# Mutating a nanobody against a ribbon-helix-helix antitoxin

The starting design was a 120-residue nanobody set against a largely helical surface of its target, the ribbon-helix-helix domain antitoxin of a Peptoniphilaceae toxin-antitoxin system. Nothing was measured: all structures and outcomes here are computational predictions.

Target sequence: MDKEKTIDIIAKDMSISKEDAQRMYENIGSFSDILKKAVVGYFNGERKNYSYKGVSIKDIMEKENASYLNAIFSMDLLMKNPEILQFYDKFTFKKDRVIGKND

Starting nanobody: DVQLVESGGGLVQPGGSLRLSCAASGDSFSNLHFGWYRQAPGKQRELVATIRFFGFSLYADSVKGRFTISRDNAKNTVYLQMNSLRPEDTAVYYCNAIRTNRNGVTEHYWGQGTLVTVSS

In silico complex, binder last:
């Protein structure tokens, strides 16, 4: 993907500065393979509803009133900080709540 | 290294308001995600609110509509505005900063906490 075009789209989609959008763009490098696929799919017009521990991109979009792209970044934070799962209710019905490397 | 110092706790009557502050020093403030946690006596610590480095925020359902997290990158400070306080909001409130390094490992930094007591 064209880096500069991607940063501009992030900045516009999230209504943030170009500097902050660049920081978000750099964060994509640390995404899981599933979320990297979600980003590529987004730019190809796809909107697949990936899930992590019972929380889907659609769940995040509804809870945060967020765009699909913004929800991808929220899911990355969720994967890296599972304590955020308590905001999404669906996780409370699962027995396994924690990914080991984050805590 | 990131160091966090909370302030603004105190005693307040039900229905009152407090604003907590979290002053951050060390690493670049603008690269950090922040959260407020609380721990009531005899209970587990719980996440109250989080704010991403670009300002987007999430809240626990128990505080939504009453609490507002915000950040001021120029002052290296995160705030928690707490309105319509209830006795069940009584807790030690902790500021947390989160940095994700390039290999995907998340690092947490914690303050020492500030006590909020909501009582008649």
């Amino acid at each position: 993907m064209d880096k500069e075009k991607t940063i501009d789209i992030i900045a516009k989609d999230m209504s943030i500065s170009k500097e902050d959008a660049q920081r978000m763009y750099e964060n994509i490098g640390s995404f899981s393979d599933i979320l990297k696929k979600a980003v590529v799919g987004y730019f190809n017009g796809e909107r697949k509803n990936y899930s992590y521990k019972g929380v889907s991109i659609k769940d995040i979009m509804e809870k945060e009133n967020a765009s699909y792209l913004n929800a991808i970044f929220s899911m990355d934070l969720l994967m890296k900080n599972p304590e955020i799962l308590q905001f999404y209710d669906k996780f409370t019905f699962k027995k396994d709540r924690v990914i080991g490397k984050n805590d | 290294d990131v160091q966090l110092v909370e302030s603004g706790g105190g005693l307040v009557q039900p229905g009152g308001s407090l604003r907590l502050s979290c002053a951050a020093s060390g690493d670049s403030f603008s690269n950090l995600h922040f959260g407020w946690y609380r721990q009531a006596p005899g209970k587990q610590r719980e996440l109250v609110a989080t704010i991403r480095f670009f300002g987007f925020s999430l809240y626990a359902d128990s505080v939504k509509g009453r609490f507002t997290i915000s950040r001021d990158n120029a002052k290296n400070t995160v705030y928690l505005q707490m309105n319509s306080l209830r006795p069940e909001d009584t807790a030690v409130y902790y500021c947390n900063a989160i940095r994700t390094n390039r290999n995907g490992v998340t690092e947490h930094y914690w303050g020492q906490g500030t006590l909020v007591t909501v009582s008649s």

Numbering runs sequentially along each chain and follows no antibody scheme. In the nanobody's CDR2, R52 formed a salt bridge with target E64 and hydrogen bonds with target N70 and S74. F53 and F54 lay around target M24, F56 rested on target E64, and L58 reached target F87 and Y88.

In CDR1, N31 hydrogen-bonded to target R23 and H33 leaned on target L77, while CDR3 met target K80 and N81. The framework also took part, with Y37 against target E83, L47 against target I84 and F87, and D61 paired with target K63.

## Round 1: F54L and T106R

With F54L and T106R, the nanobody underperformed the starting design in silico, and both were dropped. F54 had lain against target I16 and M24, and T106 against target K80. The mutant could not be placed reliably, so its contacts were unknown. Leucine may have covered too little hydrophobic surface, or arginine may have repelled the lysine.

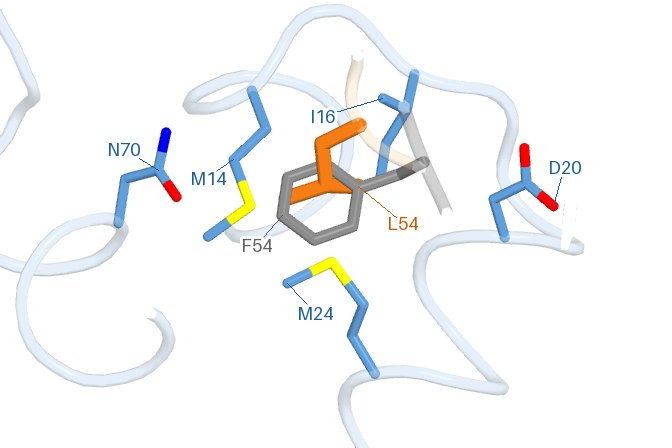
F54L, with the old side chain gray, the new one orange, and target M14, I16, D20, M24 and N70 blue. Each close-up shows one of several predicted models, with close polar atoms joined by dashes; a bond that most other predictions lack is treated as absent in the text.

## Round 2: R52Y and R102K

R52Y and R102K were predicted to weaken binding and were not kept. R102 had only grazed target S30, whereas R52 had supplied the salt bridge to target E64, which tyrosine cannot form. No dependable binding arrangement emerged, leaving the cause uncertain.

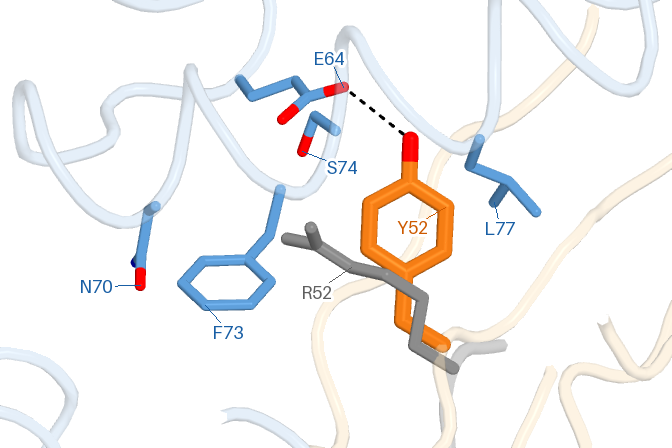
R52Y among target E64, N70, F73, S74 and L77.

## Round 3: F54W and T100E

The design carrying F54W and T100E was predicted to bind more tightly and became the best design so far. Where F54 had met target I16 and M24, W54 lay against target M14, M24 and F73. Position 100 traded contact with target K80 for a place near the like-charged target D76. The broad indole ring on a hydrophobic patch seemed the likelier benefit, but neither mutation was tested alone.

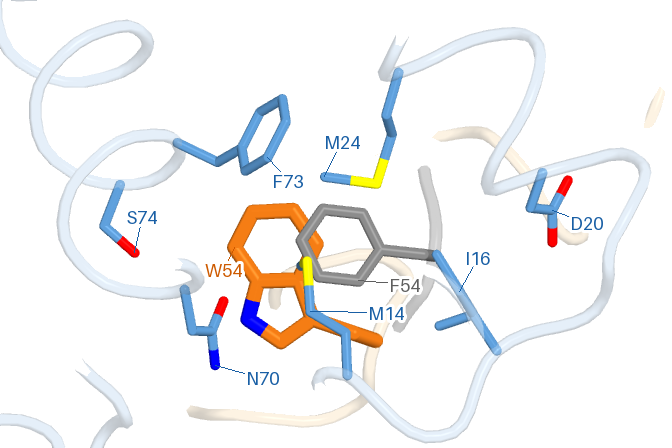
F54W with nearby target residues, including M14, I16, M24 and F73.

## Round 4: H108T

H108T was predicted to weaken binding, so histidine stayed. In the best design so far, H108 hydrogen-bonded to target N81, which threonine only brushed. The shorter side chain probably could not reach far enough to keep that bond.

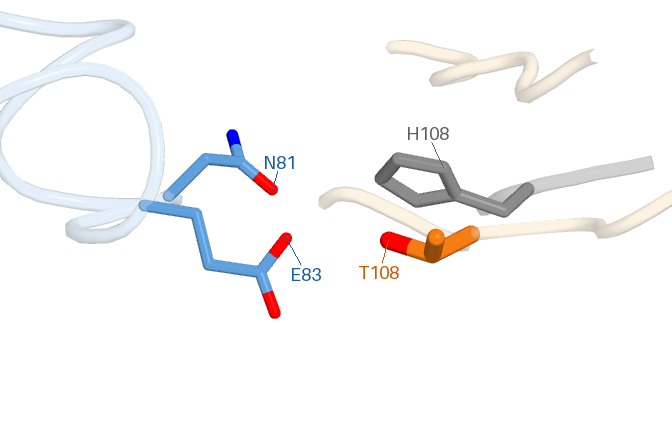
H108T beside target N81 and E83.

## Round 5: F56T

F56T was predicted to strengthen binding and was carried forward. Both side chains rested on target E64. Elsewhere, binder T50 gained contact with target F87, and Y37 stopped packing against target E83. A compact residue may have fitted beside the glutamate more easily than a ring, letting its neighbours settle differently.

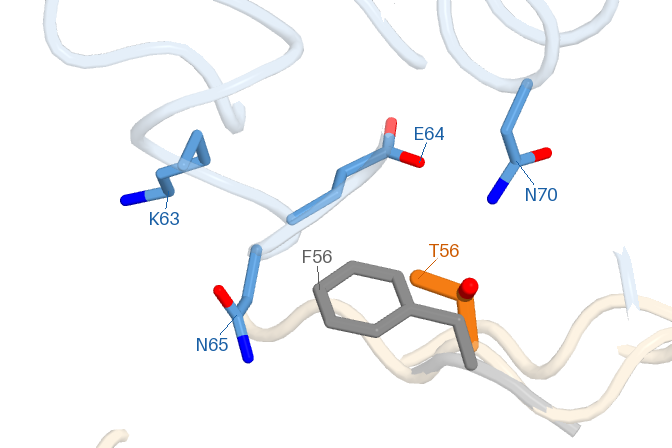
F56T near target K63, E64, N65 and N70.

## Round 6: T56V and Y59F

T56V and Y59F left predicted binding about the same and were not adopted. Valine kept the contact with target E64, and either ring at position 59 merely skimmed target F87. Each mutation removed a hydroxyl while roughly preserving shape, suggesting that neither hydroxyl mattered much.

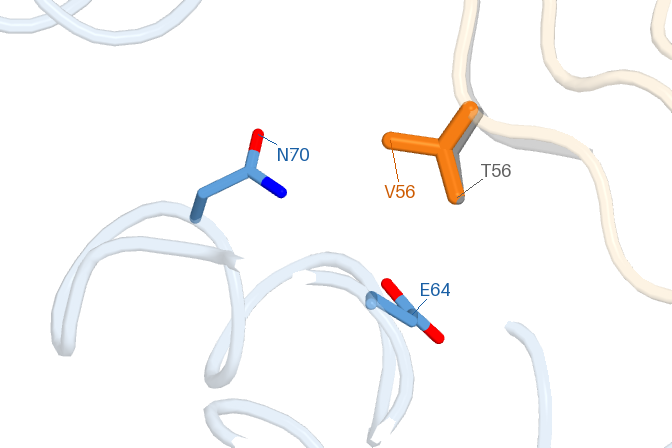
T56V next to target E64 and N70.

## Round 7: F53I and W54F

The F53I and W54F variant was predicted to bind much more weakly and was discarded. F53 had covered target D20 and M24, but isoleucine found no lasting contact. F54 met target I16, D20 and M24, giving up tryptophan's reach to target M14 and F73. Shrinking both residues plausibly left the hydrophobic patch poorly covered.

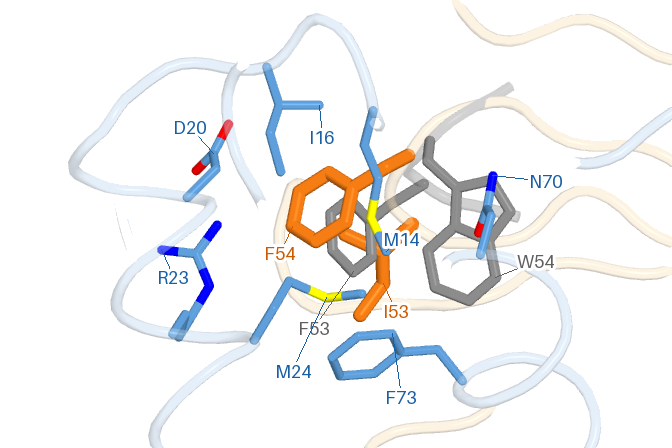
W54F and F53I with target residues including M14, I16, D20, M24 and F73.

## Round 8: H33I and T56R

Together, H33I and T56R underperformed in silico, and the best design so far stood. Isoleucine retained histidine's contact with target L77, but arginine only glanced off target E64 and N65. Binder E100 gained a salt bridge to target K80, while G104 lost its backbone hydrogen bond to that lysine. Despite its complementary charge, R56 formed no salt bridge with target E64, perhaps being too long for the site.

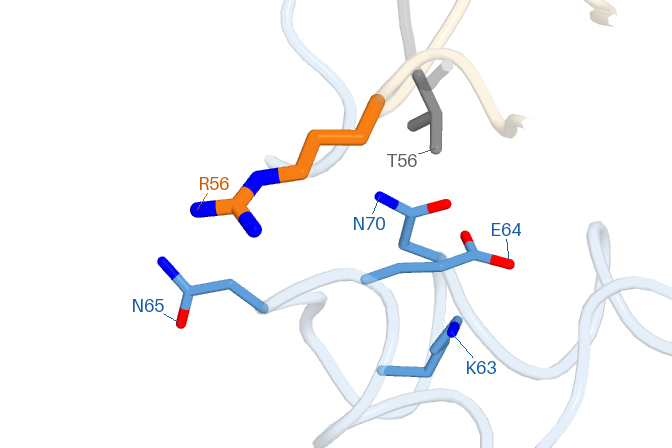
T56R alongside target K63, E64, N65 and N70.

## Round 9: H33W and I98S

H33W and I98S were predicted to weaken binding greatly, and neither was kept. Tryptophan still leaned on target L77, while serine lost isoleucine's faint contact with target N81. Although E100 gained a salt bridge to target K80, binder G104 and T106 lost their interactions with it, and H108 lost its hydrogen bond to target N81. The altered sizes may have shifted CDR3.

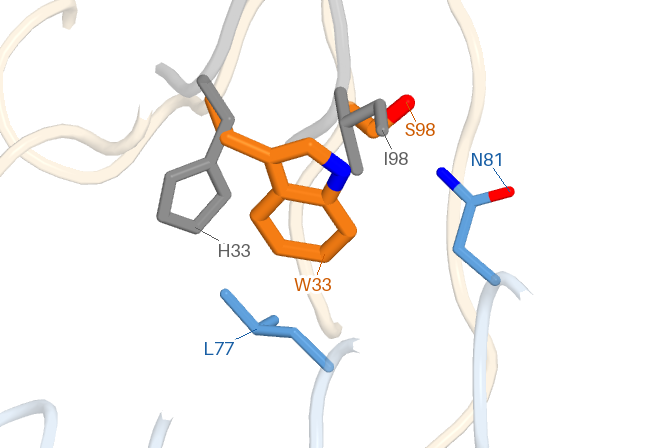
H33W and I98S near target L77 and N81.

## Round 10: N31Y and T106A

With N31Y and T106A, predicted binding was essentially unchanged, and the pair was set aside. Tyrosine added target D20 to the existing contact with target R23. Alanine gave up target K80 and scarcely reached target N81. Binder E100 gained polar contacts while T50 and G104 lost interactions, so gains and losses may have cancelled.

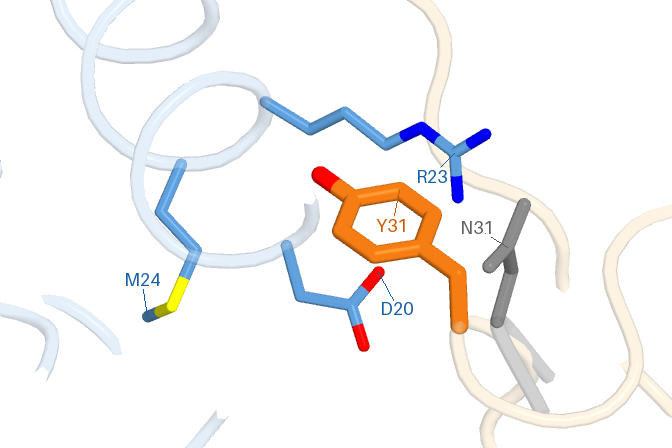
N31Y beside target D20, R23 and M24.

## Round 11: I98Y and T106L

I98Y with T106L outperformed the best design so far in silico, and both were retained. Y98 only grazed target N81 and I84, but leucine lay against target K80 and N81, where threonine had met just the lysine. Binder W54 gained contact with target N70 and L77, although H108 lost its hydrogen bond. Broader packing may have outweighed that loss, with each mutation's share unresolved.

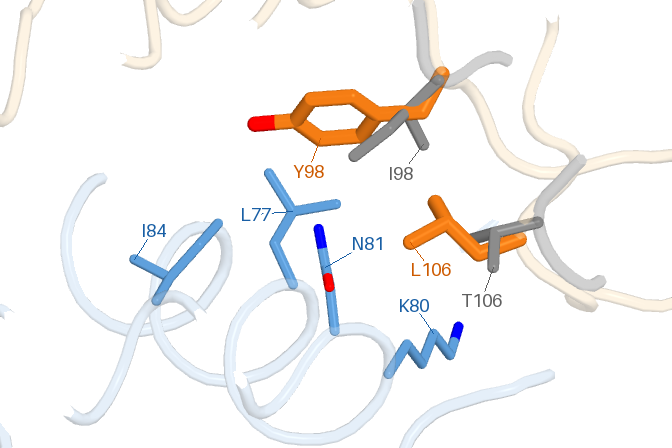
T106L and I98Y with target L77, K80, N81 and I84.

## Round 12: F53S and W54F

A nanobody with F53S and W54F was predicted to bind more weakly, so F53 and W54 remained. F53 had rested on target I16, D20 and M24, whereas serine made only slight contact with that patch. F54 kept most of tryptophan's partners but lost target S74. As in round 7, reduced aromatic surface was a plausible cause.

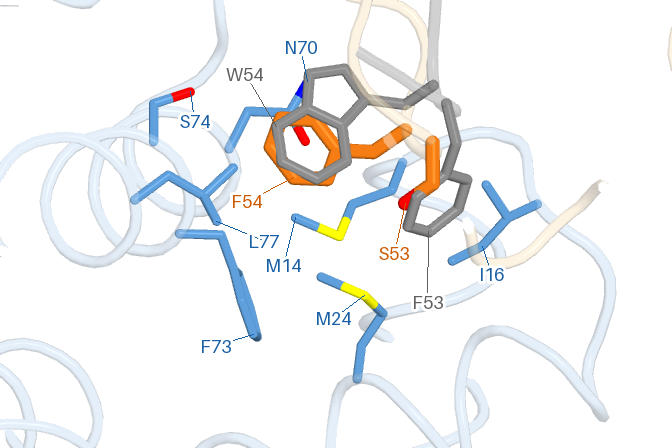
W54F and F53S among target residues including M14, I16, M24, F73 and S74.

## Round 13: S30Q and R52F

S30Q and R52F were predicted to strengthen binding, giving a new best design so far. Binder position 30 hardly met target D20 before or after. F52 surrendered the salt bridge to target E64 but kept target L77 and added target I84, while binder L58 exchanged target E64 for Y88.

A nonpolar ring may have suited the leucine and isoleucine. Tyrosine's different fate in round 2 could reflect its hydroxyl, its partner mutation or the earlier background.

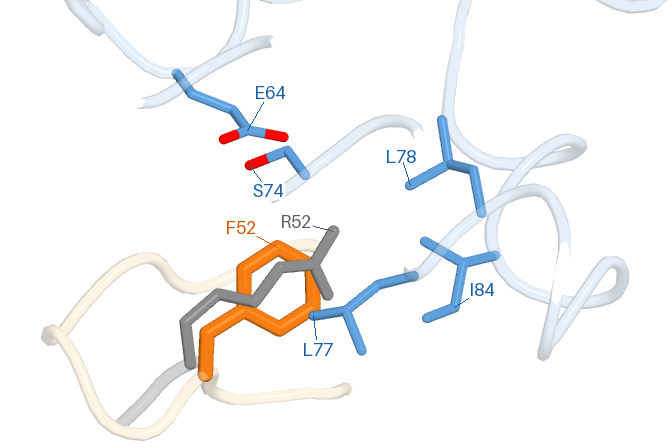
R52F with target E64, S74, L77, L78 and I84.

## Round 14: L58K and Y98H

L58K and Y98H underperformed by a wide margin in silico and were rejected. Lysine stayed against target F87 and Y88 but lost leucine's contact with target K63. Histidine lost tyrosine's light touch on target I84, and binder T50 and W54 came away from target I84 and L77, respectively. A positive charge on this aromatic patch, near a target lysine, may have been costly.

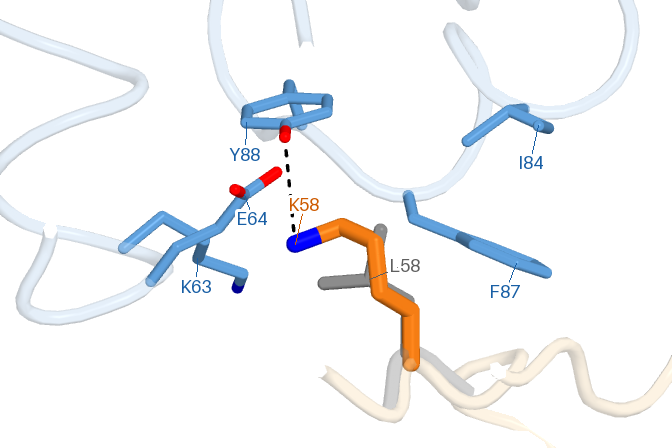
L58K near target K63, E64, I84, F87 and Y88.

## Round 15: V105E and L106T

V105E and L106T made little difference to predicted binding and were not carried forward. Neither residue at position 105 held any consistent contact. Threonine hydrogen-bonded to target N81 and the backbone of target K80, perhaps compensating for the loss of leucine's packing and G104's hydrogen bond at that lysine.

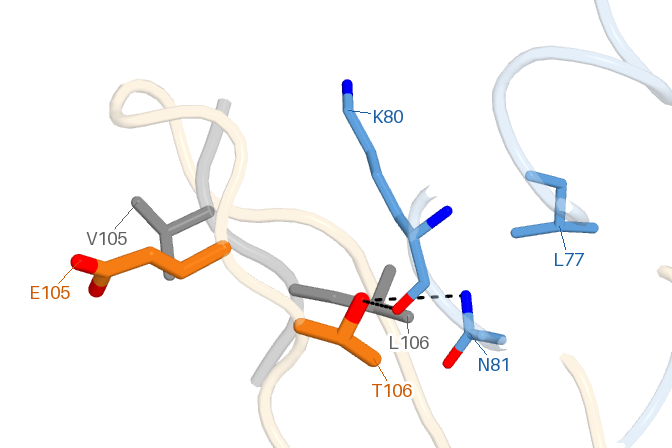
L106T and V105E with target L77, K80 and N81.

## Round 16: T56Y and H108N

With T56Y and H108N, the design was predicted to bind far more weakly, and both were dropped. Tyrosine extended beyond target E64 to A66 and N70, asparagine lost histidine's slight contact with target N81, and binder W54 left target S74. These changes did not readily explain so large a decline, though a ring at position 56 had also been disfavored in round 5.

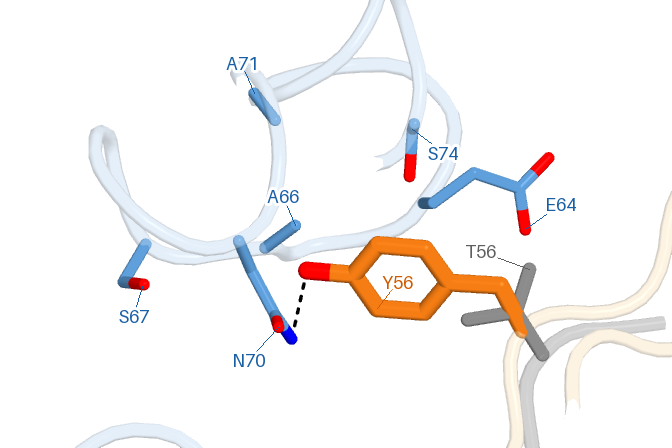
T56Y among target residues including E64, A66, N70 and S74.

## Round 17: T56P

T56P performed on a par with the best design so far in silico, so threonine stayed. Proline likewise sat against target E64, and new contacts from binder N31 to target D20 and from F52 to target E64 brought no clear benefit. Compactness again seemed to matter more than the hydroxyl.

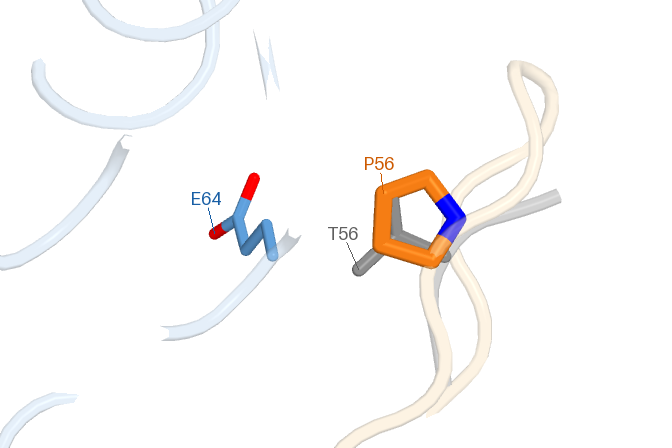
T56P beside target E64.

## The final design

The best design overall came from round 13 and carried S30Q, R52F, F54W, F56T, I98Y, T100E and T106L. It was predicted to bind much more tightly than the start, with a confidently modelled interface.

Final nanobody: DVQLVESGGGLVQPGGSLRLSCAASGDSFQNLHFGWYRQAPGKQRELVATIFFWGTSLYADSVKGRFTISRDNAKNTVYLQMNSLRPEDTAVYYCNAYRENRNGVLEHYWGQGTLVTVSS

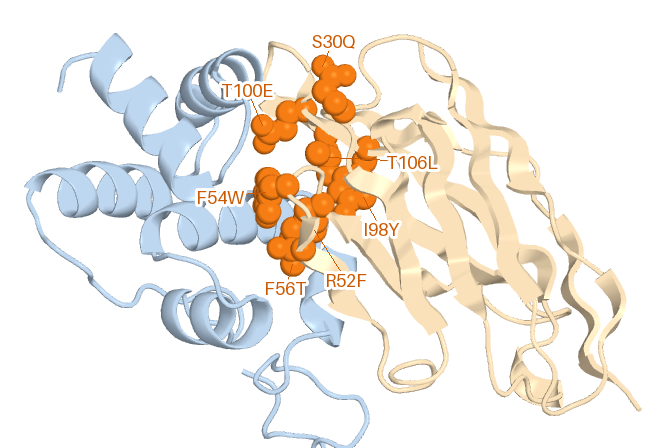
The final complex, with the target pale blue, the nanobody pale orange and side chains that differ from the start as orange spheres.

## What this target wants from a binder

The predictions favored an aromatic CDR2, with F52 on target L77 and I84, F53 on target I16, D20 and M24, and W54 spanning target M14, M24, F73, S74 and L77. Position 56 did best with a compact side chain against target E64, whether threonine, valine or proline. Nonpolar L47 and L58 covered the region around target F87, and Y37 hydrogen-bonded to target E83.

CDR3 supplied a more polar edge. In the final model, E100 formed a salt bridge with target K80 and a hydrogen bond with target N27, despite nearby target D76, and the G104 backbone also held that lysine. Position 106 accepted either leucine's packing or threonine's hydrogen bonds.

The predictions argued against shrinking positions 53 and 54 together, placing bulky residues at 56, or shortening H108. Variants with lysine at 58, arginine at 106, tyrosine at 52 or a replacement for H33 also fared worse. Most of these lessons came from paired mutations, and only F56T, T56P and H108T isolated a single side chain.